Side-chain preferences of a minibinder against the eIF-4F 25 kDa subunit

A tryptophan on a surface helix is the most distinctive residue of this site on the eIF-4F 25 kDa subunit from Rhabditida, an mRNA cap-binding protein. Around it lie hydrophobic helical residues, a histidine-bearing loop and several glutamates.

Target sequence: MSSEEHPLHNKWTLWYLQYSPTRSWEESLSEVSNMDTVEKFWATFNHLQGPSKLGWGSDYYLFKEGIKPMWEDESNVKGGRWLVYIDKEKRDQQLDKNWLELLMAVVGEQFEEHGQEICGAVVNIRRKGDKITLWTRDALKDDVNLRIGQIFKQKLEIPDAEVMRYEVHKDSSSKRSSTVKPRIVLPQQ

Starting minibinder, 63 residues: MIINLALKGYSKKGIPRYMLVMKEAPSESDVPKIMKKAEKELQRFIKESKALNVKIIFKTVTN

Predicted starting complex, target first:
């Protein structure tokens, strides 16, 4: 069976967080699937409920095996994330497509020579607006993170004029999100 | 119905890379047309990219 499958370069774990007002984040988080082949990726996602169908406060996380889906993890703590917001009006037509396009690019190693910098991807279902984020290992690698963001924007077919931000994890954890200054912004001046 | 296709290629350092495609078909009767169109688009991409060792590695259909 495995000899007939097409191995991915990395092994990936899909996590699901079902919001609960009475359980901790850790208690609400479940490991859904582990994927190291193209075939296992399709087996997971062909029948998985799209993010647009999840309850408010829920998340999906796709991270490299061995990286916990939290910014405090050793692989994430010095890193940051590119953010894409999905307008409420566009949720039904774009959220699920954009999420899947990102995941296919991530597991397919479509970020040129920068794949080792990718940690994982997150989709957050929130009443204020959904988010899709791409997490990278080292927030100080400006040239690398800029190129990753450009590819991310291109893969999701986000218009060039639409603003995308890269935020350092530590800055987000110590400030309200509305006051976080992005380290990189697309489009560049 | 879900149609999955993948292109496989390699980086200069030999890292396997995949262009993955997922299409939905409203019914089983729509599958052949959608599949053929997707394959034609992938073949055009391969030709235009001039990438080495790139090929369509599988095509699957699931409910």
């Amino acid at each position: 069976m495995s000899s007939e499958e097409h191995p991915l370069h990395n092994k990936w774990t899909l996590w699901y967080l079902q919001y609960s007002p009475t359980r901790s984040w850790e208690e609400s988080l479940s490991e859904v699937s582990n994927m190291d082949t193209v075939e296992k990726f399709w087996a997971t996602f062909n029948h998985l409920q799209g993010p647009s169908k999840l309850g408010w406060g829920s998340d999906y996380y796709l991270f490299k095996e061995g990286i916990k889906p939290m910014w405090e993890d050793e692989s994430n703590v010095k890193g940051g994330r590119w953010l894409v917001y999905i307008d409420k009006e566009k949720r039904d037509q774009q959220l699920d497509k954009n999420w899947l396009e990102l995941l296919m690019a991530v597991v397919g190693e479509q970020f040129e020579e920068h794949g080792q910098e990718i940690c994982g991807a997150v989709v957050n279902i929130r009443r204020k607006g959904d988010k899709i984020t791409l997490w990278t290992r080292d927030a100080l690698k400006d040239d690398v993170n800029l190129r990753i963001g450009q590819i991310f924007k291109q893969k999701l077919e986000i218009p060039d004029a639409e603003v995308m931000r890269y935020e350092v994890h530590k800055d987000s954890s110590s400030k309200r999100s509305s006051t976080v200054k992005p380290r990189i912004v697309l489009p560049q001046q | 119905m879900i149609i999955n296709l993948a292109l496989k290629g390699y980086s200069k350092k030999g890292i396997p890379r995949y262009m993955l495609v997922m299409k939905e078909a409203p019914s089983e009767s729509d599958v052949p047309k959608i599949m053929k169109k997707a394959e034609k688009e992938l073949q055009r991409f391969i030709k235009e990219s001039k990438a080495l060792n790139v090929k369509i590695i599988f095509k699957t259909v699931t409910n």

The binder meets this tryptophan, W42, through three strands. Each mutant is compared with the reference, the best design up to that point, and its swaps are discarded unless stated otherwise. All structures and binding effects here are computed predictions, not experimental findings.

1. The first mutant swaps N to Q at position 4 and Y to M at position 18. Binder N4 touches target W42 and N46, while Y18 lies against target H6, P7, L8, V38 and G108. The mutant underperforms badly in silico. No reliable complex emerges; losing the tyrosine's ring and its hydrogen bond to the P7 backbone is a plausible cause, but neither swap is isolated.

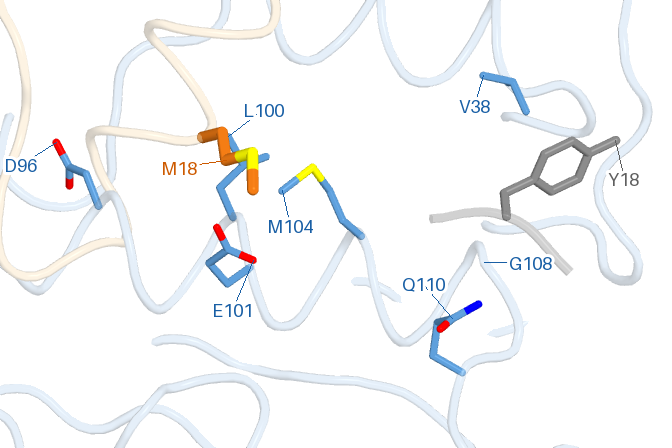
Y to M at position 18, overlaid on the reference pose near target V38, M104 and G108, with the old side chain gray, the new orange and target residues blue. Each close-up shows one of several predicted models, with close polar atoms joined by dashes; the description keeps to bonds found in a majority of the models.

2. On strand 2, R to Y at position 17 replaces an arginine that touches target E109 and E112 and hydrogen-bonds to the E112 backbone. This is predicted to impair binding severely. The tyrosine reaches only E109, and binder I15 shifts from target H9 to E113. This acidic loop probably prefers a flexible, positive hydrogen-bond donor.

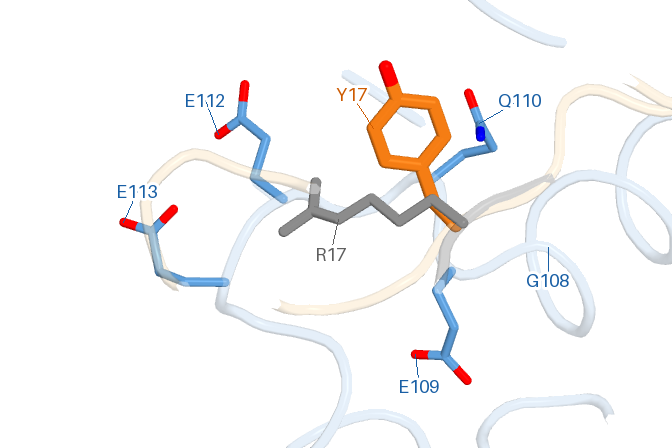
R to Y at position 17, beside target E109, E112 and E113.

3. Strand 3 receives I to V at position 57 and F to K at position 58, where the old residues contact target H6 and W42, respectively. The mutant outperforms in silico and becomes the reference. V57 still meets H6, while K58 lies along W42 and adds a salt bridge to target E39. That charge pair may explain the gain, though the swaps are tested together.

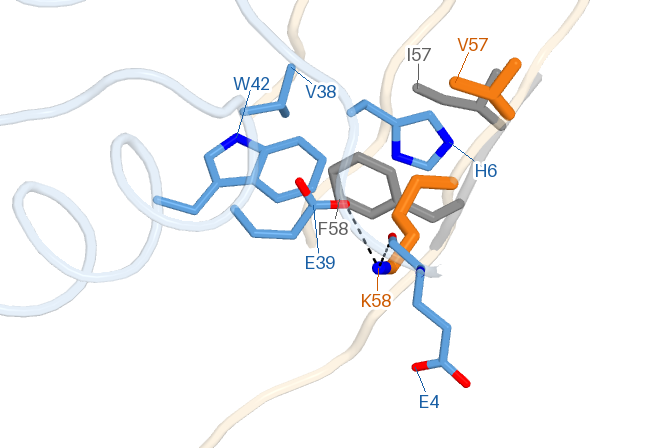
I to V at position 57 and F to K at position 58, with target H6, E39 and W42.

4. I to F at position 15 accompanies R to K at position 17. Binder I15 touches target H9, and R17 engages target E109 and E112. Predicted binding is essentially unchanged, so the reference stands. F15 contacts H9 and E109, and K17 retains the hydrogen bond to the E112 backbone, suggesting that lysine supplies what tyrosine could not.

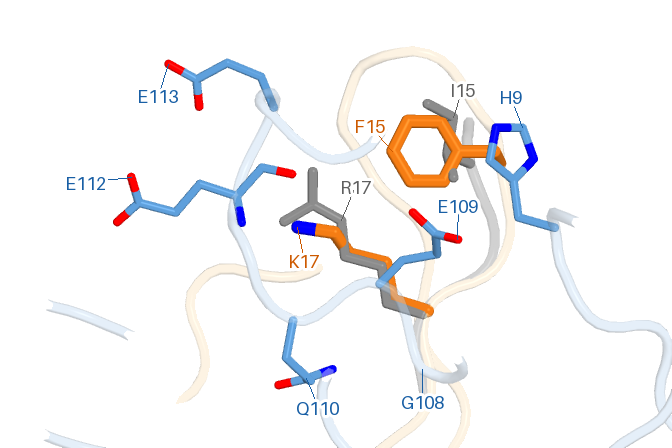
I to F at position 15 and R to K at position 17, with target H9, E109 and E112.

5. This mutant combines F to K at position 45 with K to S at position 58. The binder's helical F45 has no stable target contact, whereas K58 touches target W42 and pairs with E39. A stronger binder is expected, and both swaps carry forward. K45 forms a salt bridge with target E101, S58 makes no lasting contact, and binder R17 gains a hydrogen bond to the target E109 backbone. These gains may outweigh the lost bridge, even though binder E41 now approaches the like-charged E101.

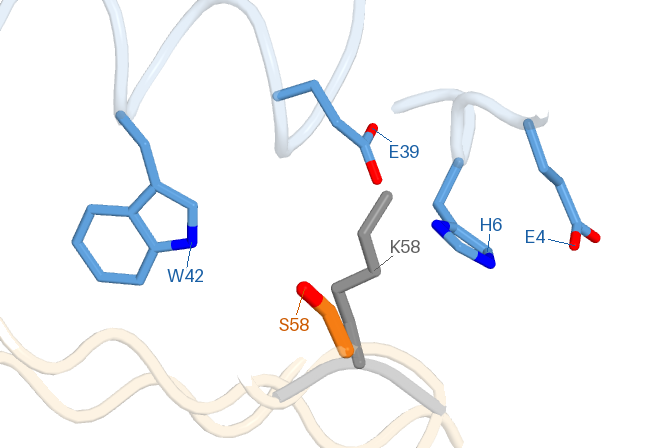
K to S at position 58, near target E39 and W42.

6. V to D at position 21 is paired with E to Y at position 48. Binder V21 only grazes target W42 and M104, as E48 does target Q154 and K155. The pair is predicted to impair binding greatly, and no dependable pose results. Such light contacts explain little, although a charge at position 21 could disturb the binder's fold.

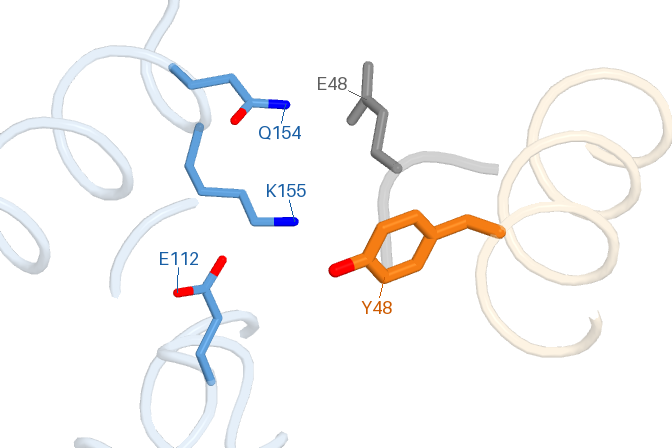
E to Y at position 48, overlaid on the reference pose near target Q154 and K155.

7. The swaps here are M to V at position 22 and T to Y at position 62. Binder M22 spans target W42, F45, N46 and L100, while T62 brushes N46. The mutant underperforms in silico. Y62 rests against N46, but V22 keeps only W42 and L100, and the salt bridge to target E101 disappears. Valine may be too short for this surface.

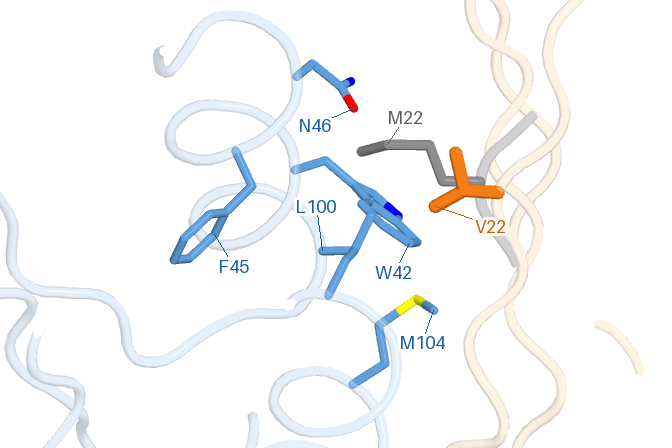
M to V at position 22, among target W42, F45, N46 and L100.

8. N to L at position 4 comes with I to H at position 15. Binder N4 lies against target W42 and hydrogen-bonds to N46; I15 touches target H9. A much weaker binder is expected. H15 adds a hydrogen bond to H9, but L4 cannot make one to N46, and W42 loses binder L20 while gaining binder A6. Disruption around the tryptophan is a possible cause.

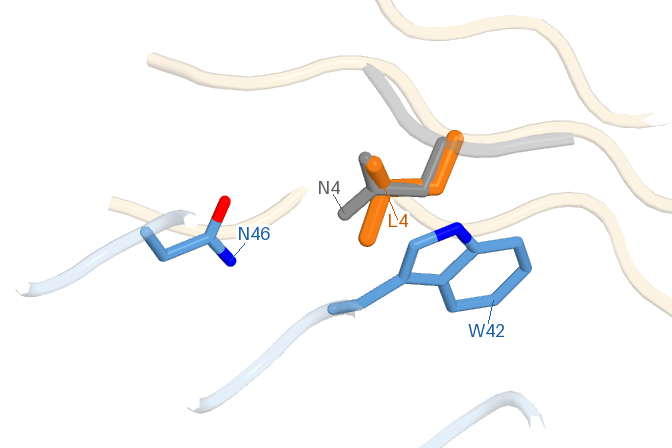
N to L at position 4, beside target W42 and N46.

9. The binder helix takes K to R at position 45 and E to H at position 48. K45 pairs with target E101, and E48 lightly contacts target Q154 and K155. Together the swaps are predicted to impair binding. R45 preserves the salt bridge and H48 skims Q154 alone, so the contacts offer no clear explanation, though removing a negative charge near K155 may matter.

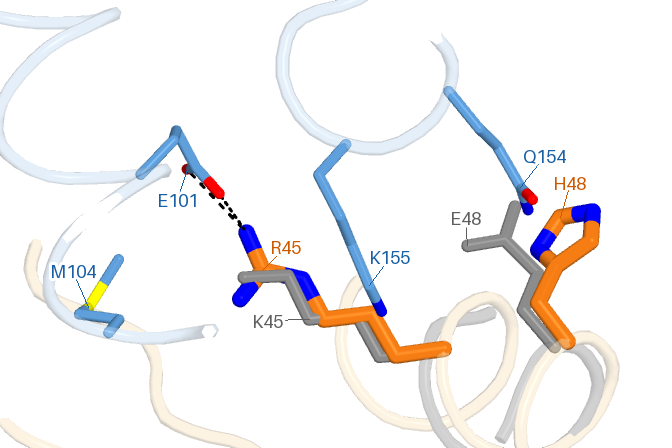
K to R at position 45 and E to H at position 48, with target E101, Q154 and K155.

10. Y to M at position 18 now joins M to I at position 22. Binder Y18 sits against target H6, P7, L8 and V38, and M22 covers the patch from target W42 to L100. In silico, the mutant underperforms by a wide margin and cannot be placed reliably. Methionine lacks the tyrosine's ring and hydroxyl, and isoleucine lacks methionine's reach, so either could contribute.

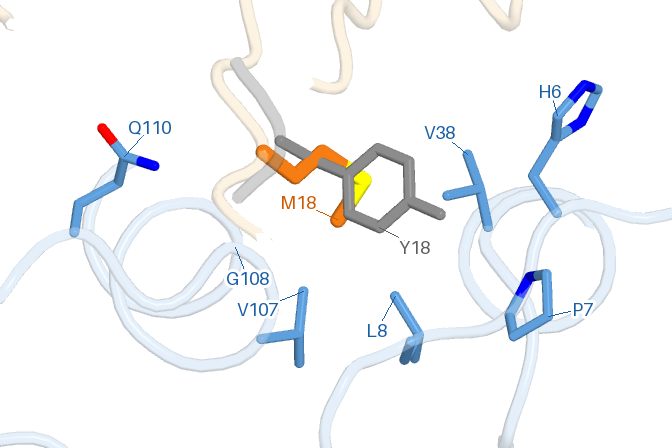
Y to M at position 18, among target H6, P7, L8 and V38.

11. E to F at position 41 and V to G at position 57 replace a glutamate near target E101 and a valine touching target H6. The mutant is expected to be a far weaker binder, with no trustworthy bound arrangement. Any relief of charge repulsion may be outweighed by glycine loosening strand 3, or by a poor fit of the phenylalanine.

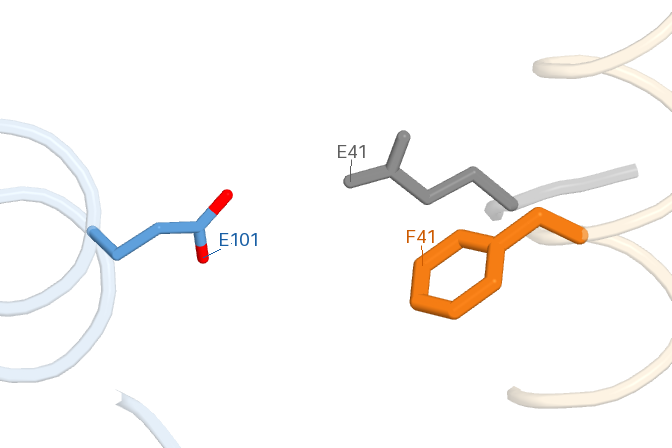
E to F at position 41, overlaid on the reference pose near target E101.

12. I to F at position 2 is combined with Y to G at position 18. Binder I2 contacts target N46, and Y18 hydrogen-bonds to target P7, G108 and Q110, the latter two through its own backbone. The swaps are predicted to impair binding sharply, leaving the pose uncertain. Removing the tyrosine side chain probably costs considerable packing, although the bulkier F2 may also interfere.

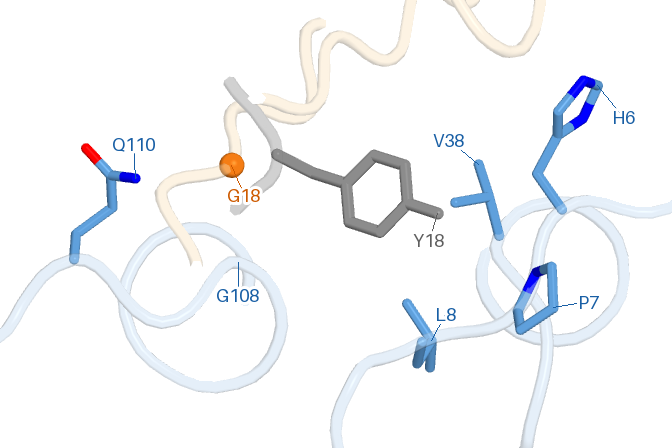
Y to G at position 18, with target P7, V38, G108 and Q110.

13. N to F at position 4 and L to I at position 20 alter two residues touching target W42. N4 also bonds to target N46, and L20 meets target F41 and M104. This mutant underperforms heavily in silico, and its contacts cannot be assigned with confidence. Phenylalanine cannot reproduce the asparagine's hydrogen bond, and isoleucine's branching may fit the hydrophobic patch poorly.

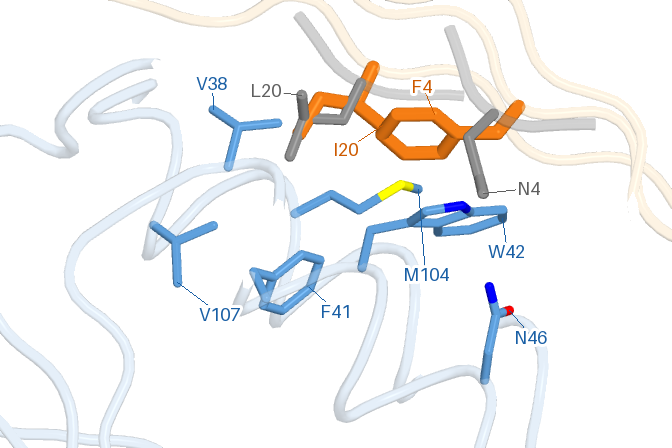
N to F at position 4 and L to I at position 20, with target F41, W42, N46 and M104.

14. Strand 2 takes R to D at position 17 and L to R at position 20. R17 bonds to the backbone of target E109 and E112, while L20 sits among target F41, W42 and M104. A far weaker binder is expected. No credible pose is found, plausibly because one swap brings an acid to an acidic loop and the other a charge to a hydrophobic surface.

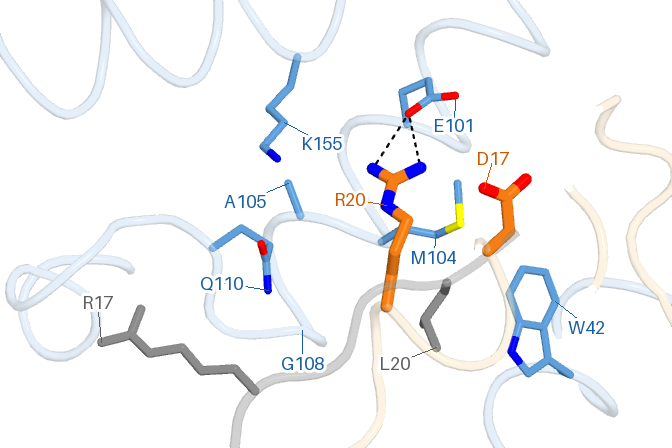
R to D at position 17 and L to R at position 20, with target W42, M104 and Q110.

15. V to I at position 57 restores the starting residue where valine touches target H6. The swap is predicted to improve binding and enters the reference. I57 also contacts H6, and binder Y18 regains its packing against target G108. The extra methyl group may help seat the sheet, which suggests that the third mutant's gain came from position 58.

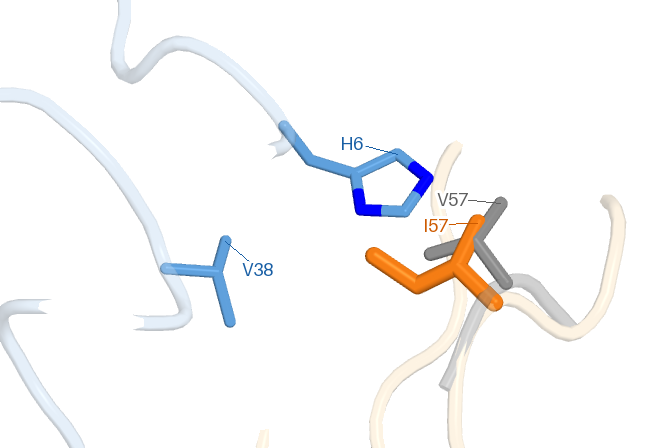
V to I at position 57, near target H6 and V38.

16. I to S at position 2 replaces a strand 1 side chain resting on target N46. The mutant greatly underperforms in silico. S2 hydrogen-bonds to N46, but binder I15, Y18 and E48 lose packing against target E109, H6 and Q154, respectively. Isoleucine's bulk or strand preference may therefore help position the whole binder.

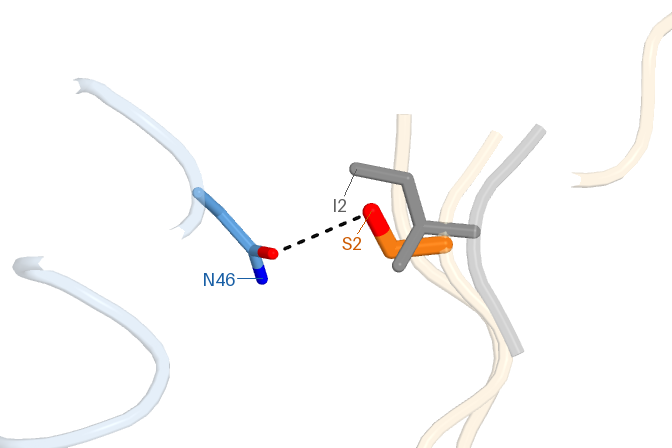
I to S at position 2, beside target N46.

The best design overall is mutant 15, which is expected to be a much stronger binder than the start and has a confidently modelled interface. Its net swaps are F to K at position 45 and F to S at position 58.

Final sequence: MIINLALKGYSKKGIPRYMLVMKEAPSESDVPKIMKKAEKELQRKIKESKALNVKIISKTVTN

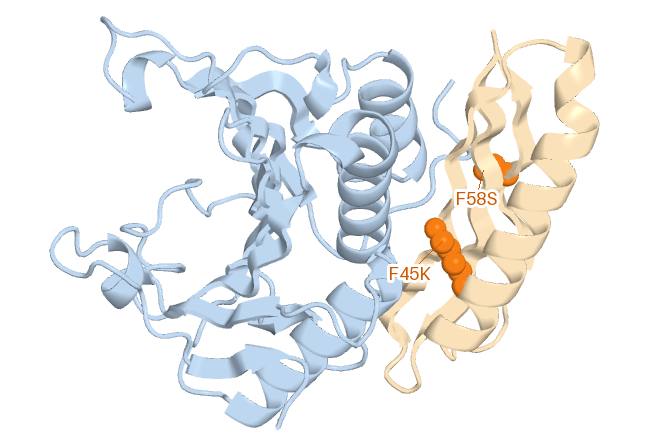
The final complex, with the target pale blue, the binder pale orange and side chains that differ from the start as orange spheres.

The predictions favor an interface carried by binder strand 2: Y18 against target P7, V38 and G108, with hydrophobic L20 and long, flexible M22 around target W42. On strand 1, they favor N4 hydrogen-bonding to target N46 and I2 packing against it. Support for positions 4, 18, 20 and 22 comes only from paired swaps. Single swaps favor isoleucine over serine at position 2, isoleucine over valine at 57, and arginine over tyrosine at 17, where lysine also appears tolerated.

Along the binder helix, the favored design offers complementary charges, with R44, K45 and E48 pairing with target E157, E101 and K155, respectively. Position 58 appears not to need an aromatic ring. The predictions argue against removing the ring at 18, the polar amide at 4 or the positive charge at 17, and against placing glycine in the strands or charges at 20 and 21. They also caution against trading established packing for one new hydrogen bond.